# Side-chain preferences of a minibinder against ribosomal protein uL30

A histidine in a loop rich in prolines and basic residues was the most distinctive feature of the chosen site on large ribosomal subunit protein uL30 from *Methanosarcina barkeri*. Several arginines surrounded it, giving the surface a largely positive character. A script introduced single mutations into a 90-residue minibinder directed at this site, and each candidate was built on, and compared with, the best design so far. All structures and binding effects described here were computed, and none was measured.

Target sequence: MYAIVRLRGQVNVRYTIEDTMKMLRLHKVNHCVLVPENPHFKGMVQKVKDYVAFGKIDANTLAEILENRGRLEGDTRLTEEYIRENTAYDSIQAFAEAVVNGETTLKSVPKLKPVFRLHPPRKGHAGIKRTVQQGGELGDHGDGINALLHKMR

Starting binder sequence: GEYFNYGPYSDELEELAGGDRDLEDVVDEMAFAFNDALQDGLITDDMSEEEIMDTVLNYARKKIAKYTPEQARIFRRALRLLTRAYIRSR

This is the structural model for those sequences.
Amino acid sequence: MYAIVRLRGQVNVRYTIEDTMKMLRLHKVNHCVLVPENPHFKGMVQKVKDYVAFGKIDANTLAEILENRGRLEGDTRLTEEYIRENTAYDSIQAFAEAVVNGETTLKSVPKLKPVFRLHPPRKGHAGIKRTVQQGGELGDHGDGINALLHKMR
Amino acid sequence: GEYFNYGPYSDELEELAGGDRDLEDVVDEMAFAFNDALQDGLITDDMSEEEIMDTVLNYARKKIAKYTPEQARIFRRALRLLTRAYIRSR
Repeated sequence: MYAIVRLRGQVNVRYTIEDTMKMLRLHKVNHCVLVPENPHFKGMVQKVKDYVAFGKIDANTLAEILENRGRLEGDTRLTEEYIRENTAYDSIQAFAEAVVNGETTLKSVPKLKPVFRLHPPRKGHAGIKRTVQQGGELGDHGDGINALLHKMR
Repeated sequence: GEYFNYGPYSDELEELAGGDRDLEDVVDEMAFAFNDALQDGLITDDMSEEEIMDTVLNYARKKIAKYTPEQARIFRRALRLLTRAYIRSR
């Protein structure tokens, strides 16, 4: 399961990249989505790699994002009670584990927004104009995406 | 698009909420409205503090209409803090 966070804005972005961002639902800076790790989504991620941070999200990080940033249609908070009443899962942690393991998807929660609006990284970040290998935030973080997402909770 | 990275001010903004989760959401909604307005081109480099605050308050008017007096007060205080930080950064 990849998490993808848009780090760079819309100014001077080629339309082919912006079209891919639209398909990913990444319209705004610090929006975050989850995608399966298949060749189709890997191809889309490569097209946008200079504008996003991405990597393999773990269950604890997804649970933290769901608890802090999970929103239903109408902008109300996702709660443990809502998960228990509307799904087969007893907690946000159990649901997050199931999503990461491929047992279910975010769509199994009625009215859950598929895009998370994240807080900017607390304590700052390494910069949005260089790749991870160059000492910045752009591109593939691998498992390091979880540390970035924790700062953006 | 332009985005104001208010991450360095997060501790100061969060202190306004005093640990109250509903007020933390108000502060976050203020910051989201600020950056949405900025990305939509409604906030420009030549605008005063008051012009920026009026723009963001209008942008978020539907959400603010549902606020308690305390929530509205916290939104305005957080907005002033963020607006001043933005002006210093430009």

In the starting model, the histidine, target H119, lay against Y6 in the binder's N-terminal loop. Binder helix 1 reached target R122, while helix 2 ran past target R77, R71, R69, R117 and K28. Helix 3 added a salt bridge from binder K63 to target D75.

## 1. Y3W

Binder Y3, in the N-terminal loop, rested against target V29 and formed a hydrogen bond with N30. The first candidate replaced it with tryptophan.

The mutation was predicted to weaken binding, so the starting design stayed. W3 contacted target V29, N30 and P120, and binder G7 gained a backbone hydrogen bond with target K123, but the hydrogen bond to N30 disappeared. The larger ring may have suited this spot less well than tyrosine, despite touching more of the target.

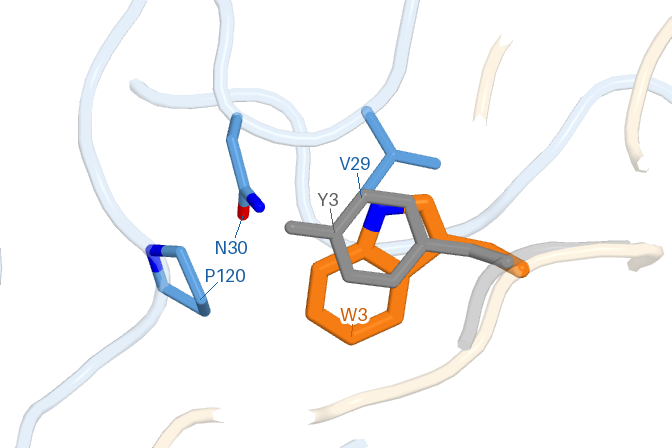
Y3W is shown with the old side chain in gray, the new one in orange, and target V29, N30 and P120 in blue. Each close-up shows one of several predicted models, with close polar atoms joined by dashes; a bond that most other predictions lack is treated as absent in the text.

## 2. Y3E

The same tyrosine, with its contacts to target V29 and N30, was next changed to glutamate, which is flexible and negatively charged.

This candidate underperformed in silico and was discarded. E3 preserved both the contact with V29 and the hydrogen bond to N30, although the salt bridge from binder K63 to target D75 was lost. Taken together, the variants at this position suggested that neither a ring nor a hydrogen bond to N30 was sufficient, and that tyrosine was useful because it supplied both.

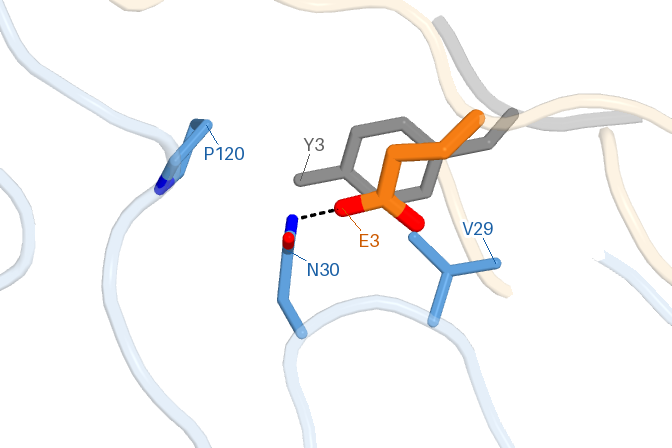
Y3E is shown beside target V29, N30 and P120.

## 3. D36Y

On helix 2, binder D36 formed salt bridges with target K28 and R117. Tyrosine put a neutral aromatic side chain in its place.

The predicted effect was negative, and aspartate was retained. Y36 leaned on K28 and hydrogen-bonded to target H31, while the binder's N-terminal loop gained hydrogen bonds to target K123 and H125. These additions probably could not compensate for removing a negative charge that paired with neighbouring basic residues.

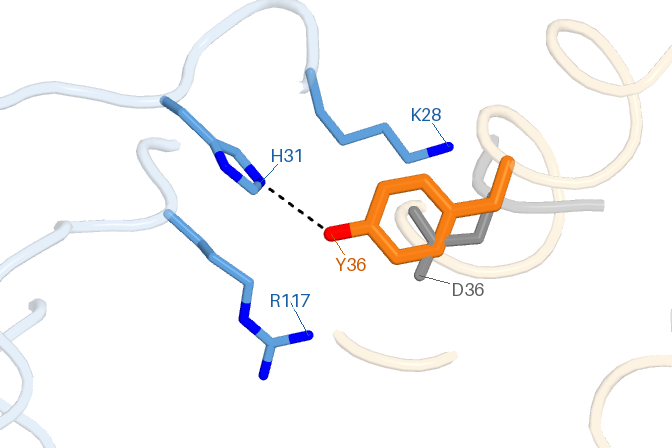
D36Y appears with target K28, H31 and R117.

## 4. S10M

Binder S10, on helix 1, only grazed target H119 and R122. It was mutated to the longer, nonpolar methionine.

The candidate outperformed the starting design in silico and became the best design so far. M10 packed against both H119 and R122, and binder Y6 and D28 gained hydrogen bonds to H119. Methionine plausibly filled space that serine had left open. Although arginine is charged at its tip, its hydrocarbon stem offers a surface for such packing.

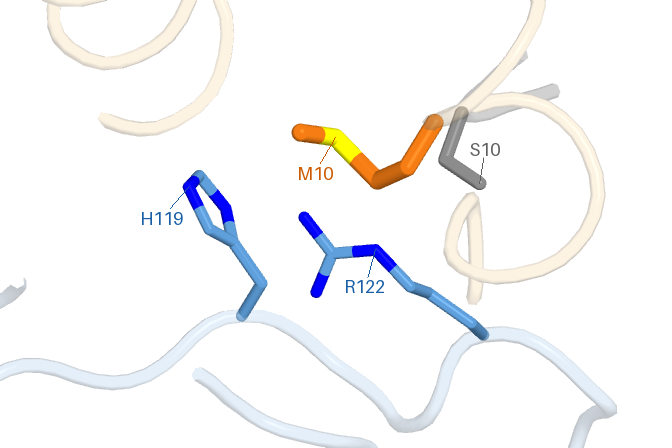
S10M is drawn alongside target H119 and R122.

## 5. E24K

Binder E24, on helix 2, had no persistent contact with the target. Lysine reversed its charge in the design carrying S10M.

The reversal was predicted to strengthen binding and was carried forward. K24 lay near target R69, a pairing of like charges that did not explain the improvement. Elsewhere, binder D22 gained a salt bridge to target R77, and binder F32 came to rest against R69. The benefit may therefore have been indirect, arising from a small adjustment in how helix 2 sat.

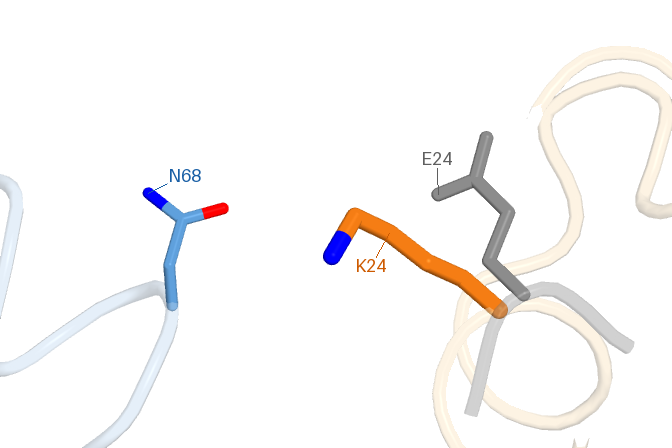
E24K is shown with target N68.

## 6. N35Q

Farther along helix 2, binder N35 also lacked a steady partner on the target. Glutamine kept its amide group and extended it by one methylene.

The predicted effect was slightly positive, and N35Q joined S10M and E24K in the best design so far. Q35 just brushed target R117 and P120. Its longer reach may have helped, although such marginal contact supported only a tentative explanation.

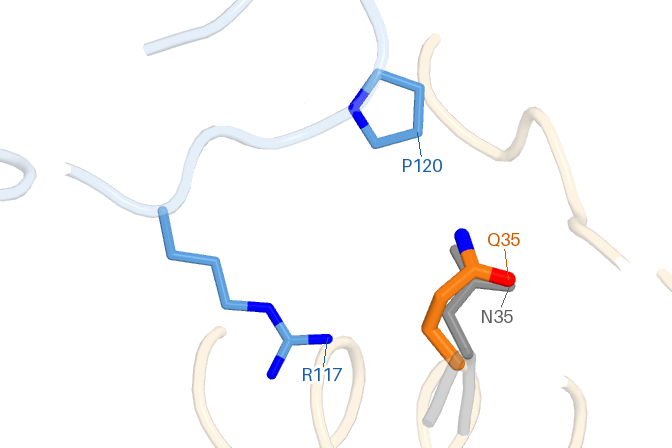
N35Q appears beside target R117 and P120.

## 7. M10T

Binder M10, which lay against target H119 and R122, was exchanged for the shorter, branched threonine.

Predicted binding was essentially unchanged, and methionine stayed. T10 maintained the packing against R122 but not against H119. This implied that methionine's full length was unnecessary, and that contact with R122 might be the more relevant difference from serine.

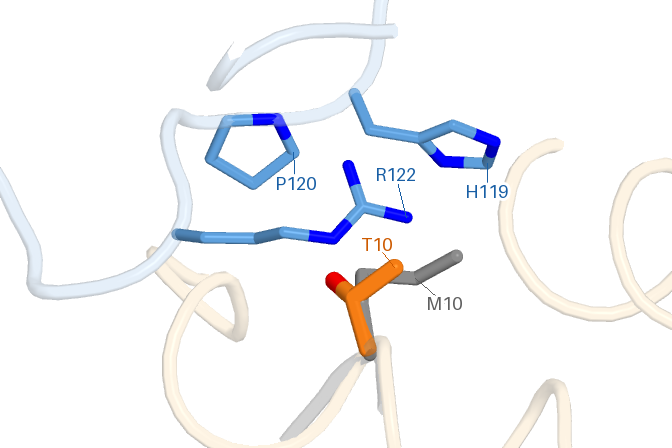
M10T is drawn with target H119, P120 and R122.

## 8. E14Q

Binder E14, on helix 1, formed a salt bridge with target R122. Glutamine removed the charge while preserving the approximate shape.

The candidate performed about as well in silico as the best design so far and was not adopted. Q14 hydrogen-bonded to R122, and binder P8 settled against target K123 and G124, while binder D36 lost its salt bridge to target K28. A neutral polar partner seemed adequate here, perhaps because the acidic binder residue D11 was also beside R122.

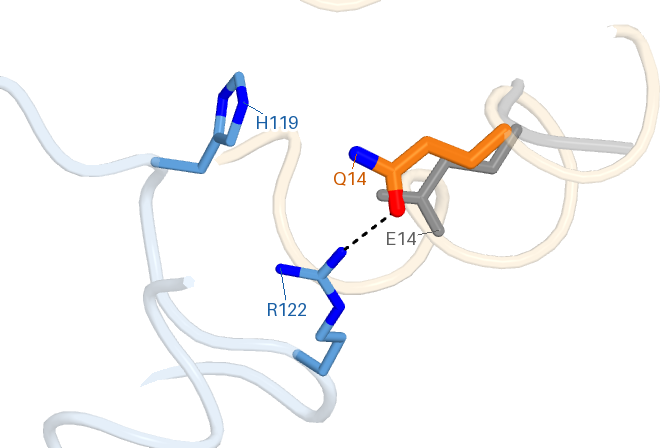
E14Q is shown near target H119 and R122.

## 9. A31S

On helix 2, binder A31 made only glancing contact with target H119. Serine added a hydroxyl group to this small side chain.

The predicted effect was neutral, so alanine remained. S31 touched H119 just as lightly, and binder D28 no longer packed against target R69. The hydroxyl found no hydrogen-bonding partner on the target, which probably left it with little to contribute.

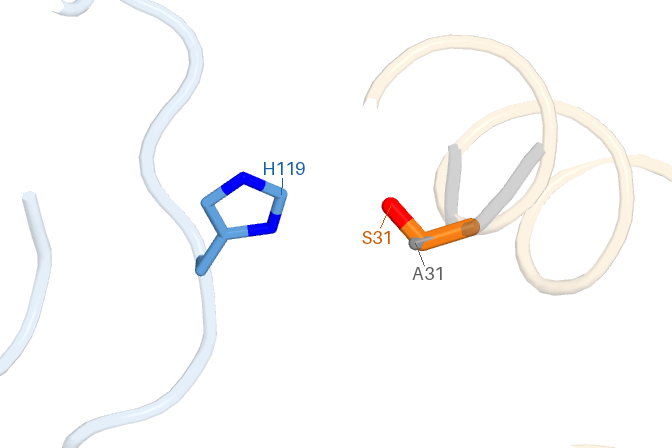
A31S appears next to target H119.

## 10. M10Q

Binder M10 and its contacts with target H119 and R122 were varied again, this time with glutamine, a polar residue of similar length.

No appreciable change in binding was predicted, and M10 was kept. Q10 lay against both target residues and added a hydrogen bond to H119. Methionine, threonine and glutamine thus performed alike despite differing in polarity. All packed against R122, which serine had scarcely reached, so the position appeared to reward sufficient bulk more than a particular chemistry.

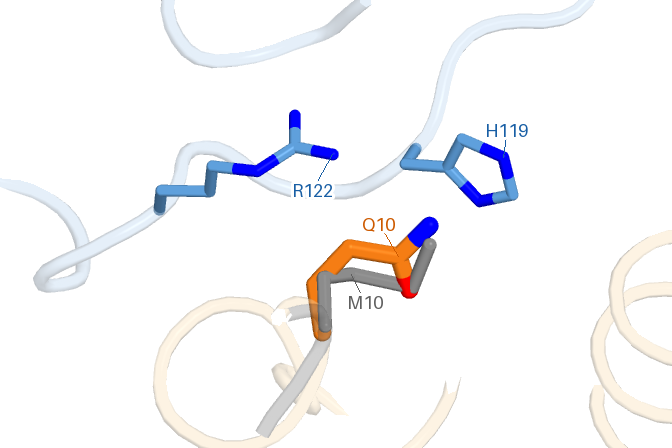
M10Q is displayed with target H119 and R122.

## 11. F32W

Binder F32 projected from helix 2 onto target R69, R117, L118 and H119. Tryptophan enlarged the aromatic ring and introduced a hydrogen-bond donor.

In silico, this candidate underperformed the best design so far, and it was set aside. W32 packed against R69, R117 and H119 and hydrogen-bonded to H119 and the L118 backbone. However, binder D25 lost its salt bridge to target R71, and binder D28 lost its packing on R69. Similar losses also occurred in neutral candidates, so a poorer fit of the bulky ring was a plausible, though unproven, cause.

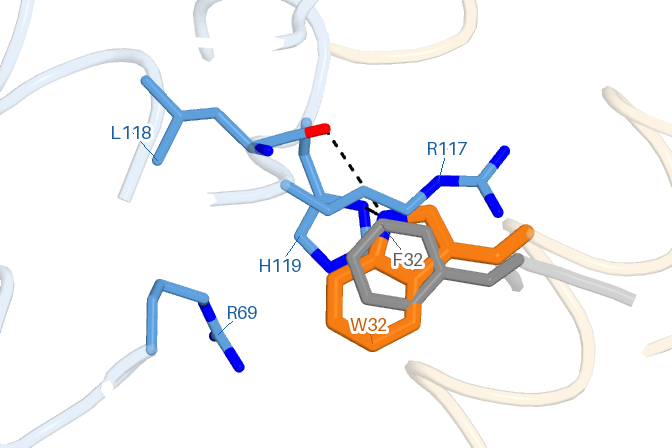
F32W is shown among target R69, R117, L118 and H119.

## 12. R21K

Binder R21, early in helix 2, hydrogen-bonded to the backbone of target E67 and lay against target R77 despite their like charges. Lysine retained the positive charge on a smaller end group.

The mutation left predicted binding about the same and was not carried forward. K21 gave up the arginine's contacts and formed a backbone-mediated hydrogen bond with R77. The bond to E67 therefore seemed dispensable, or its loss was offset by reduced repulsion.

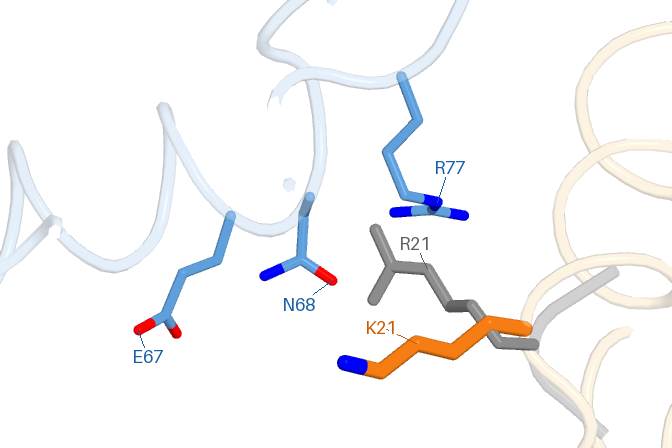
R21K is drawn beside target E67, N68 and R77.

## 13. D11A

In the best design so far, binder D11 on helix 1 formed a salt bridge with target R122. Alanine trimmed this side chain to a methyl group.

The computed outcome was much the same as before, and D11 stayed. A11 had no lasting contact with the target, but binder E14 still paired with R122. Alongside E14Q, this suggested that either acid could be spared while the other was present. Removing both was not tested.

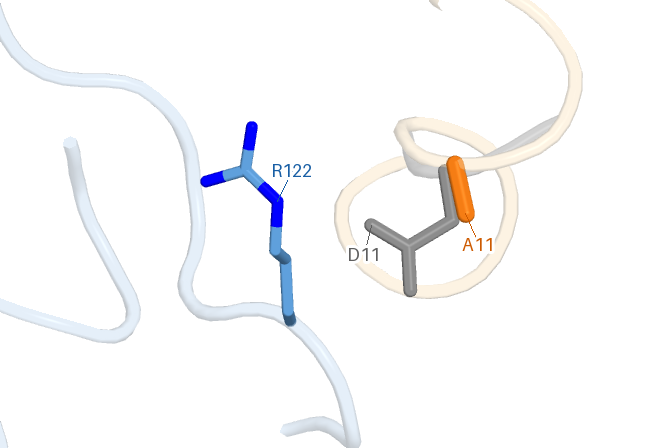
D11A appears with target R122.

## 14. F32R

Binder F32, seated against target R69, R117, L118 and H119, was mutated to the long, positively charged arginine.

This mutation was predicted to weaken binding greatly, and phenylalanine was retained. The binder could not be placed reliably on the target, so no new contacts could be assigned. A likely explanation was that arginine both removed the aromatic packing and brought a positive charge between R69 and R117. With tryptophan also disfavoured, the site appeared to prefer a compact, nonpolar ring.

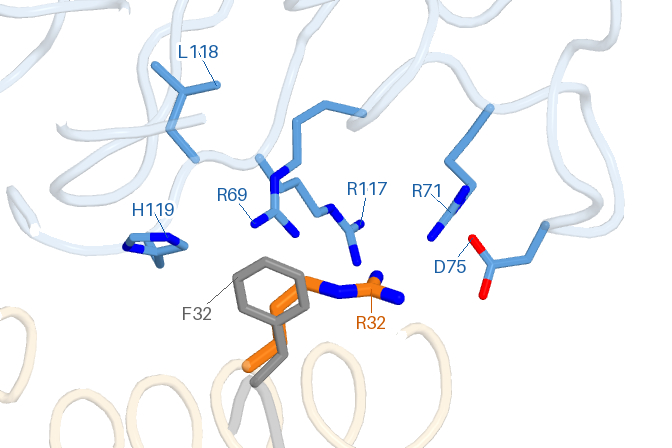
F32R is shown with target R69, R71, D75, R117, L118 and H119.

## 15. K62N

Binder K62, on helix 3, made no sustained contact with the target. It was replaced by the shorter, uncharged asparagine.

The predicted effect was negligible, and the mutation was not kept. N62 likewise stayed clear of the target. Target R71 exchanged its salt bridge with binder D25 for one with E29, and binder K63 moved near it. The position probably lay too far from the interface to matter much.

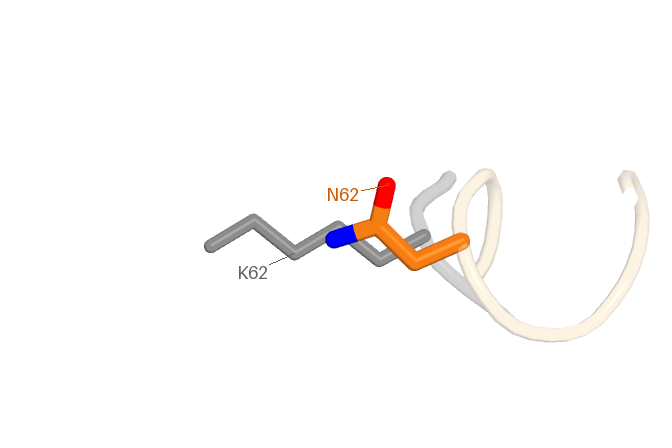
K62N is shown alone, with no target residue close enough to be drawn.

## The final design and what the target favours

The best design overall carried S10M, E24K and N35Q. It outperformed the starting design in silico by a large margin, and its interface was predicted with confidence.

Final binder sequence: GEYFNYGPYMDELEELAGGDRDLKDVVDEMAFAFQDALQDGLITDDMSEEEIMDTVLNYARKKIAKYTPEQARIFRRALRLLTRAYIRSR

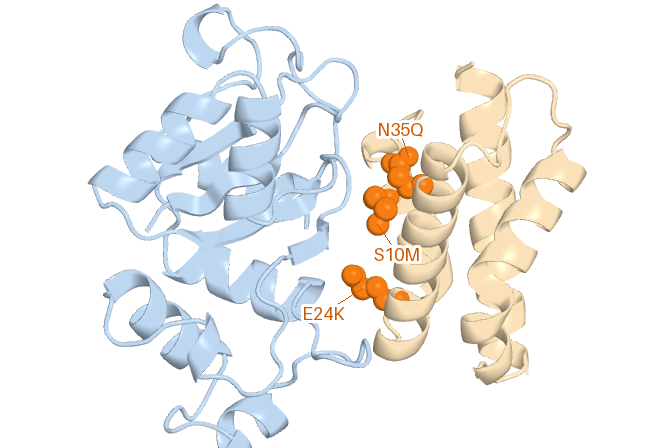
The final complex is shown with the target in pale blue, the binder in pale orange, and the side chains that differ from the start as orange spheres.

The predictions favoured a binder that packed closely around target H119 and offered acidic side chains to the surrounding basic residues. Binder position 32 was best served by phenylalanine, position 3 by tyrosine and position 36 by aspartate. Position 10 needed enough bulk to lie against target R122, which methionine, threonine and glutamine all provided. Lysine was preferred to glutamate at position 24, for unclear reasons, and glutamine was slightly preferred to asparagine at position 35. Binder Y6, D22, D25 and D28 also carried the modelled interface, although none was varied.

Individual substitutions at binder positions 11, 14, 21, 31 and 62 made little predicted difference. The changes to avoid were tryptophan or glutamate at position 3, tyrosine in place of the acid at position 36, and a larger ring or, above all, arginine at position 32.